The target was a bacterial GAF domain-containing protein, shown here by a sequence that may cover only one domain. Its binding site spanned helices, strands and loops, mixing aromatic and aliphatic side chains with several basic ones.

Target sequence: MDRIALIRHRLEDSREQYGRNEYVDIIRTGIDESWDALASRVDFESASLYVFSKRSQSLHKLSEYGGGVNFINLVAFDYGPGLSGWVAKKQRPVYLADIHRGTRHGHAPIRSYLSQPINSHEDVIGVMNLAHTEPNAFERQQMAVIRSYIENLKPILEIYQRYHHVARTPAKNDFTRR

Starting minibinder, 75 residues: GEPLRSILDPGPDATEEERAAAQEDYDDMFEFMLEQLPPRYRERFREAKAEIRASPAEAFNYLLNLFLDFKKEAQ

Every structure and outcome here came from computational prediction, not laboratory measurement. All swaps were made in the binder, each on the best design so far.

## Round 1: D69N

D69N, in helix 3, was expected to reduce affinity sharply. Asp69 had formed a salt bridge with target Arg104, and the variant could not be placed reliably. Asparagine is similar in size but neutral, which suggested that the charge mattered.

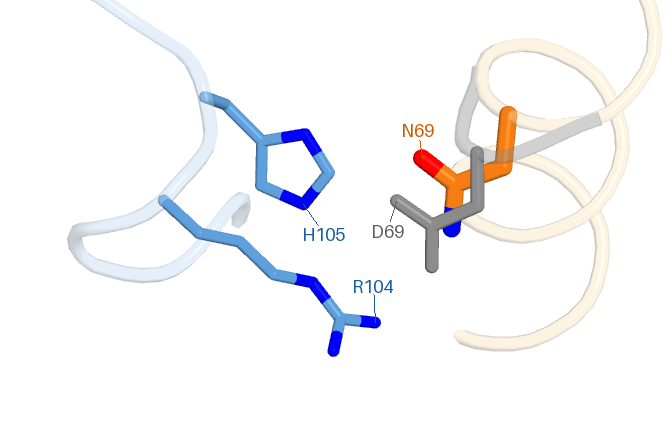
D69N beside target Arg104 and His105, with the old side chain gray, the new one orange and target residues blue. Throughout, dashed lines are the polar contacts of just the one model drawn; the text follows the consensus of the predictions, so the two can differ.

## Round 2: K71W

K71W, also in helix 3, was inferior by the score. Lys71 had lain against target Leu74 and Phe77 and hydrogen-bonded to the Asn73 backbone. Tryptophan left the binding mode uncertain, perhaps because a rigid ring could not mimic lysine's flexible reach.

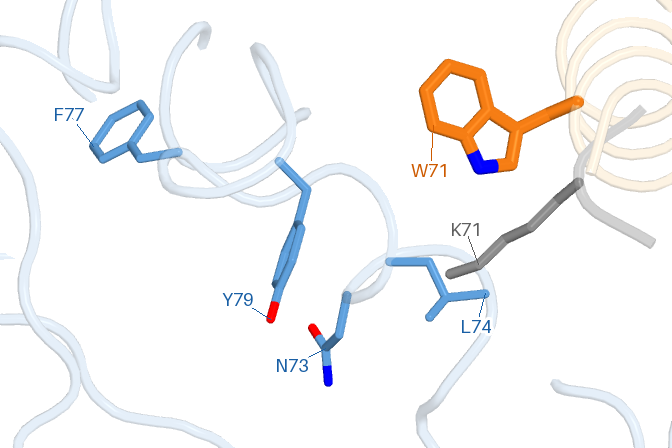
K71W with target Asn73, Leu74, Phe77 and Tyr79.

## Round 3: L37Y

The loop swap L37Y left predicted affinity about unchanged and was not kept. Leu37 had rested on target Phe77, which tyrosine only grazed. Binder Ile7 also lost its backbone hydrogen bond to target Tyr95, without evident cost.

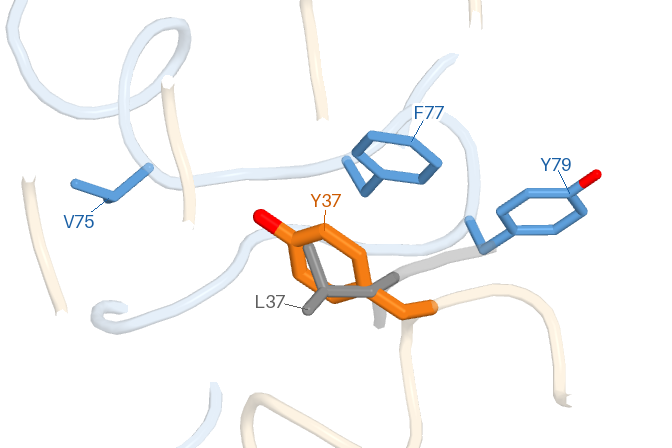
L37Y near target Val75, Phe77 and Tyr79.

## Round 4: S6G and N61L

Together, S6G and N61L were far inferior by the score. Ser6, in the N-terminal loop, had hydrogen-bonded to the target backbone at Tyr95 and Ala97, as had Asn61 of helix 3 at His100. Neither replacement could make side-chain hydrogen bonds, and no dependable complex emerged, but the two effects could not be separated.

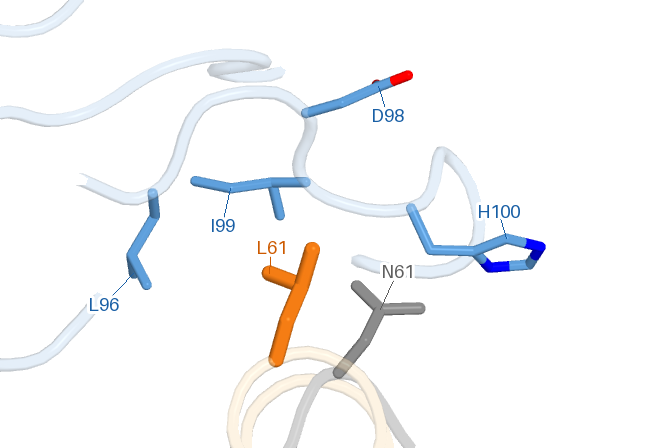
N61L among target Leu96, Asp98, Ile99 and His100.

## Round 5: S6I

A large reduction in affinity was expected from S6I alone, and the binder's placement was again uncertain. A branched hydrocarbon had replaced the hydroxyl that bonded to target Tyr95 and Ala97, so this stretch of backbone seemed to prefer a small polar partner.

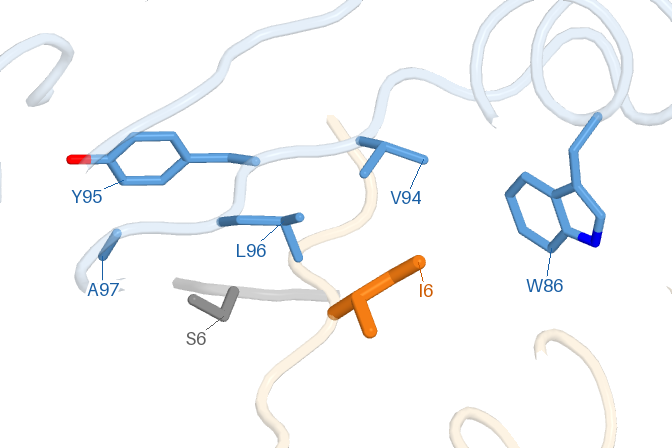
S6I beside target Tyr95, Leu96 and Ala97.

## Round 6: M29W

By the score, M29W in helix 1 was inferior. Met29 had touched target Leu83 and Trp86, whereas tryptophan reached only Trp86. The binder shifted and lost hydrogen bonds to target Tyr95 and Gly82, probably because the ring was too bulky.

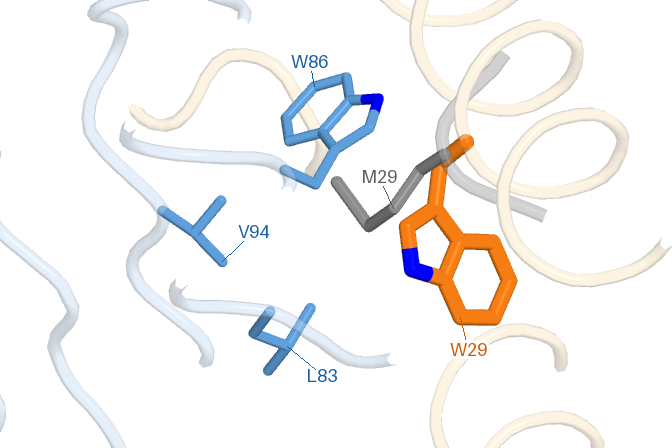
M29W against target Leu83, Trp86 and Val94.

## Round 7: L37F and L64I

L37F with L64I was about level by the score, so the starting design remained the best design so far. Phe37 preserved the contact with target Phe77, and Ile64 in helix 3 preserved that with target Phe71. These hydrophobic exchanges appeared to be tolerated.

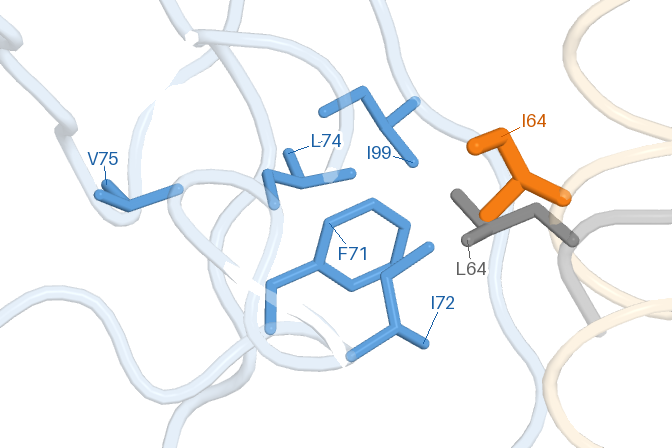
L64I near target Phe71, Ile72, Leu74, Val75 and Ile99.

## Round 8: S6D and Q36R

S6D with Q36R was expected to enhance affinity, and both were carried forward. Asp6, still small and polar, kept the hydrogen bond to target Ala97, though not Tyr95, and settled against Leu96 and Ala97. In helix 1, Arg36 gave up glutamine's contacts with target Gly80 and Gly82 and lay along Ala76 and Tyr79. Binder Asn65 and Asp69 also gained hydrogen bonds to target His105. Neither swap could be credited alone.

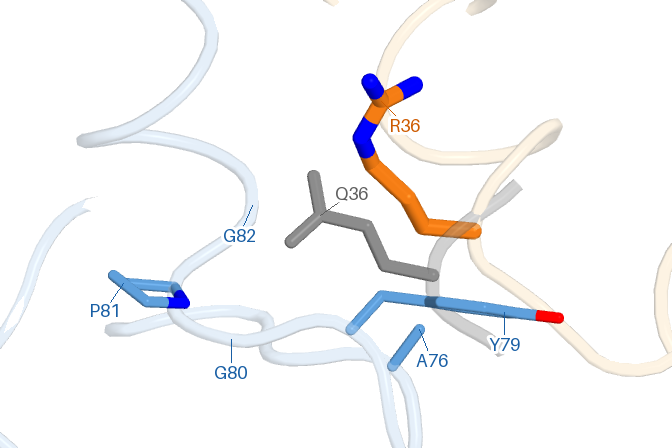
Q36R with target Ala76, Tyr79 and Gly82.

## Round 9: P3F and R36L

P3F with R36L proved far inferior by the score. In the N-terminal loop, Phe3 touched target Arg140 as proline had. Leu36 met target Gly82 instead of Ala76 and Tyr79, while binder Met29 lost target Leu83. Leucine's shorter reach may have contributed, as may the loss of proline's rigidity.

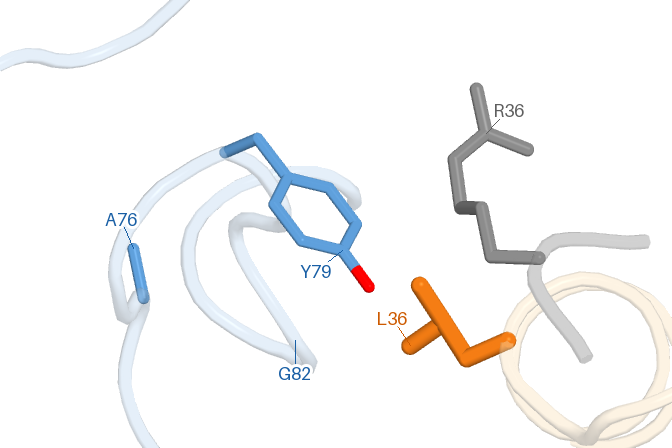
R36L with target Ala76, Tyr79 and Gly82.

## Round 10: D28R

The charge reversal D28R, in helix 1, was expected to reduce affinity greatly. Asp28 had made a hydrogen bond to target Trp86 and a salt bridge with Lys90. Arginine merely leaned on Trp86, and its positive charge probably suited this basic patch poorly.

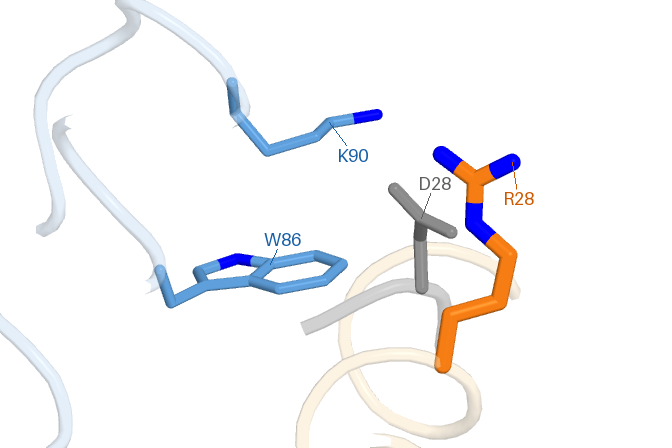
D28R beside target Trp86 and Lys90.

## Round 11: A21I

A21I, in helix 1, was superior by the score and joined the best design so far. Ala21 had made no lasting contact, and isoleucine only brushed target Arg92. Binder Asp25 gained contact with that arginine, but hydrogen bonds were lost elsewhere, so the contacts did not clearly explain the gain.

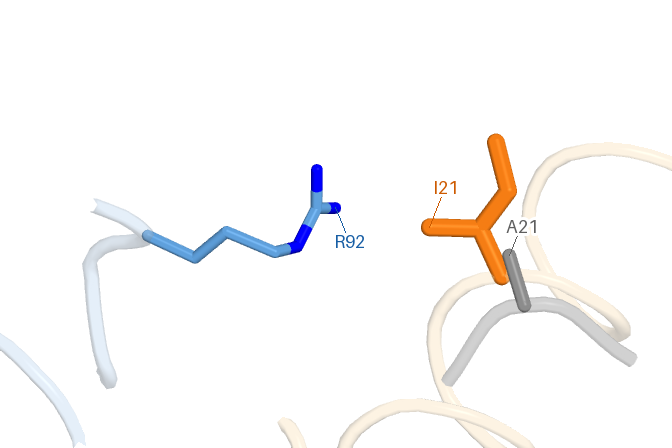
A21I near target Arg92.

## Round 12: L4Y

Predicted affinity fell steeply with L4Y. In the N-terminal loop, Leu4 had nestled among target Pro93, Tyr95 and Met143, whereas the variant found no reliable position. This hydrophobic patch may have been unable to accommodate a larger ring with a polar tip.

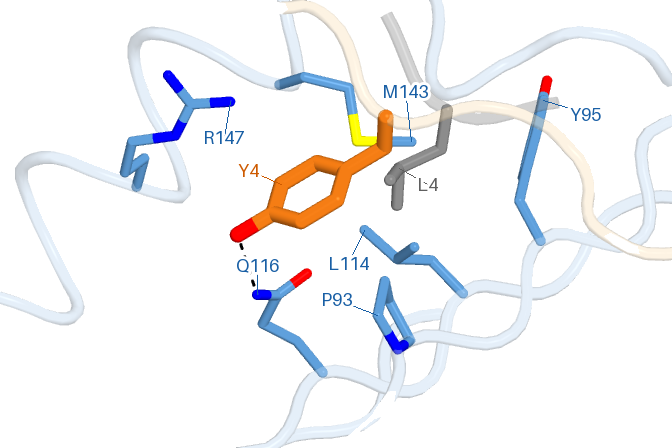
L4Y among target Pro93, Tyr95 and Met143.

## Round 13: D6M and F60V

The pair D6M and F60V was far inferior by the score. Met6 lost aspartate's hold on target Leu96 and Ala97, and Val60 in helix 3 scarcely reached Leu96, where phenylalanine had rested. The binder moved, shedding N-terminal contacts with target Pro93, Arg140 and Arg147. Either swap could have been responsible.

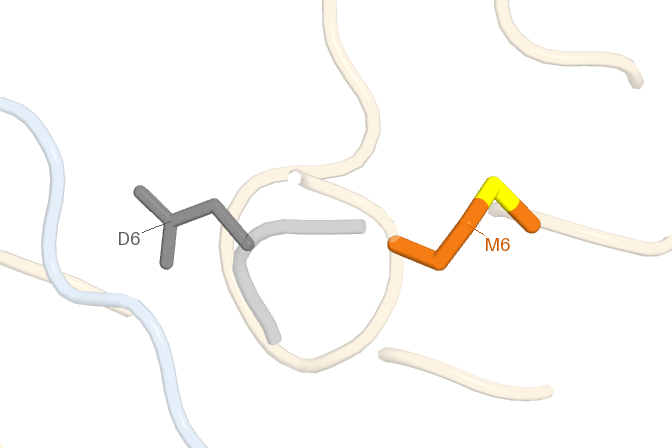
D6M with the old binder laid onto the new pose and no target residue close enough to draw.

## Round 14: D25F and E47K

Enhanced affinity was expected from D25F with E47K, and both were kept. In helix 1, Asp25 had touched target Trp86 and formed a salt bridge with Arg92. Phe25 instead lay against target Leu83, Trp86 and Val94. The binder shifted, bringing its Ile21 onto target Arg92 but breaking the bridge from its Asp28 to Lys90. Position 47, in helix 2, had no stable target contact before or after. Covering hydrophobic surface was therefore the likelier explanation, although D25F was never tested alone.

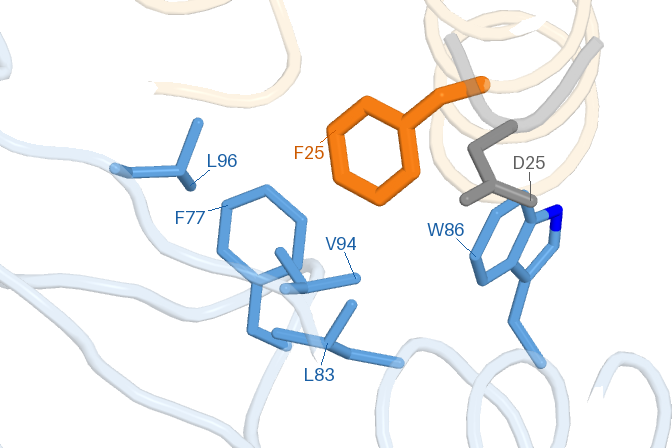
D25F among target Leu83, Trp86 and Val94, with the old binder laid onto the new pose.

## Round 15: E2Y and D69E

E2Y with D69E was expected to reduce affinity. In the N-terminal loop, Tyr2 rested on target Arg147 but lacked the earlier backbone hydrogen bond. Glu69 touched target His105 but lost the hydrogen bond to it and the salt bridge with Arg104. Length as well as charge seemed to matter at position 69, though E2Y may have shared the cost.

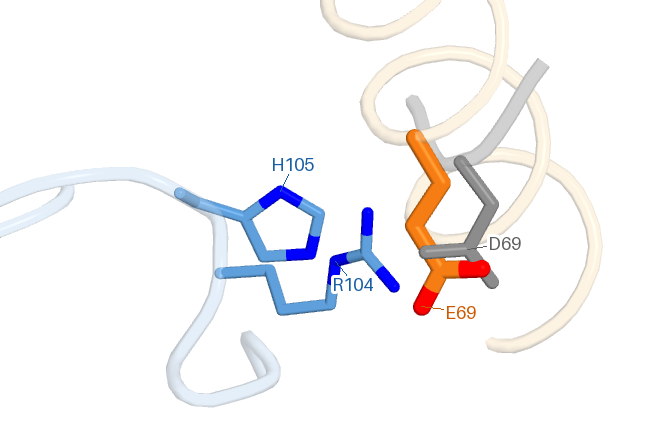
D69E beside target Arg104 and His105.

## Round 16: L4A and D6M

By the score, L4A with D6M was far inferior. Of leucine's contacts, Ala4 retained only a faint one with target Pro93, and Met6 left target Leu96 and Ala97 for Pro93. The binder shifted and lost backbone hydrogen bonds to target Tyr95 and Arg147, suggesting that the pair had loosened the N-terminal loop.

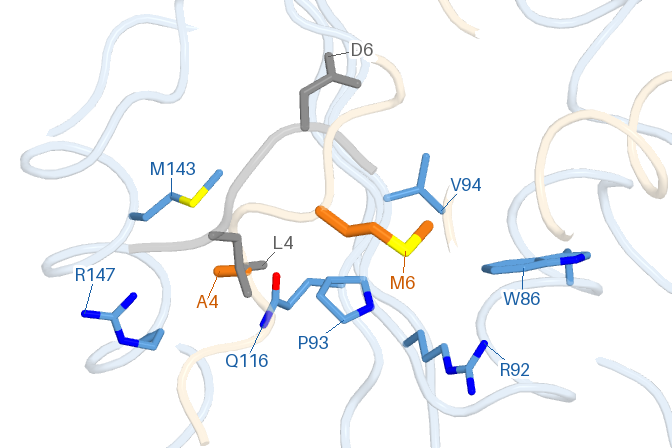
L4A and D6M near target Pro93, Val94 and Met143, with the old binder laid onto the new pose.

## Round 17: P3I and I7A

Combining P3I and I7A reduced predicted affinity. Ile3 lost proline's contact with target Arg140. Ala7 kept the backbone hydrogen bond to target Tyr95 but no longer reached Trp86 or Val94. The loop apparently needed side-chain packing too, though each swap's share was unknown.

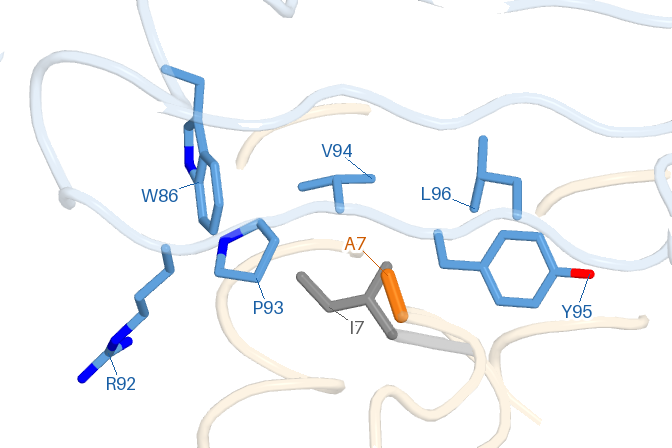
I7A with target Trp86, Val94 and Tyr95.

## The design and its lessons

The best design overall came from round 14 and carried S6D, A21I, D25F, Q36R and E47K. It was far superior to the start by the score, with a confidently predicted interface.

Final sequence: GEPLRDILDPGPDATEEERAIAQEFYDDMFEFMLERLPPRYRERFRKAKAEIRASPAEAFNYLLNLFLDFKKEAQ

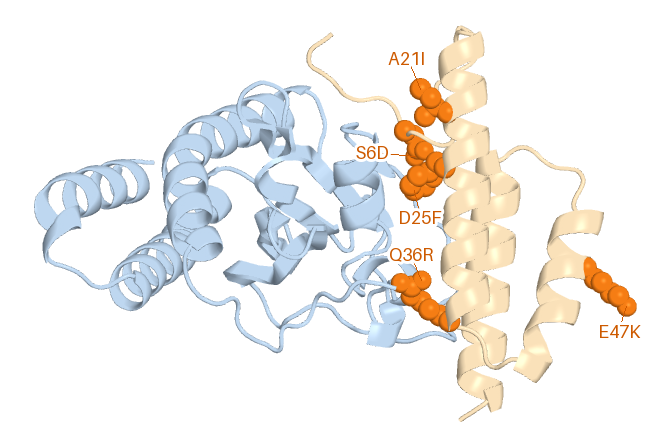
The final complex, with the target pale blue, the binder pale orange and side chains that differ from the start as orange spheres.

In the binder's N-terminal loop, the predictions favored Leu4 and Ile7 for hydrophobic packing, and a small polar residue at position 6 to bond with the target backbone. In helix 1, they favored aromatic Phe25 and flexible Met29 over target Leu83 and Trp86, with Ile21 by target Arg92, acidic Asp28 by Trp86 and long Arg36 by Tyr79. In helix 3, they favored hydrophobic Phe60, polar Asn61 and short, acidic Asp69, the last facing target Arg104 and His105. Several of these preferences rested on paired swaps and were less certain.

The predictions disfavored large aromatics at binder positions 4, 29 and 71, hydrophobic residues at 6, a positive charge at 28 and loss of charge at 69. With the same caution about pairs, they also argued against trimming Leu4, Ile7 or Phe60, replacing Pro3, shortening Arg36 or lengthening Asp69.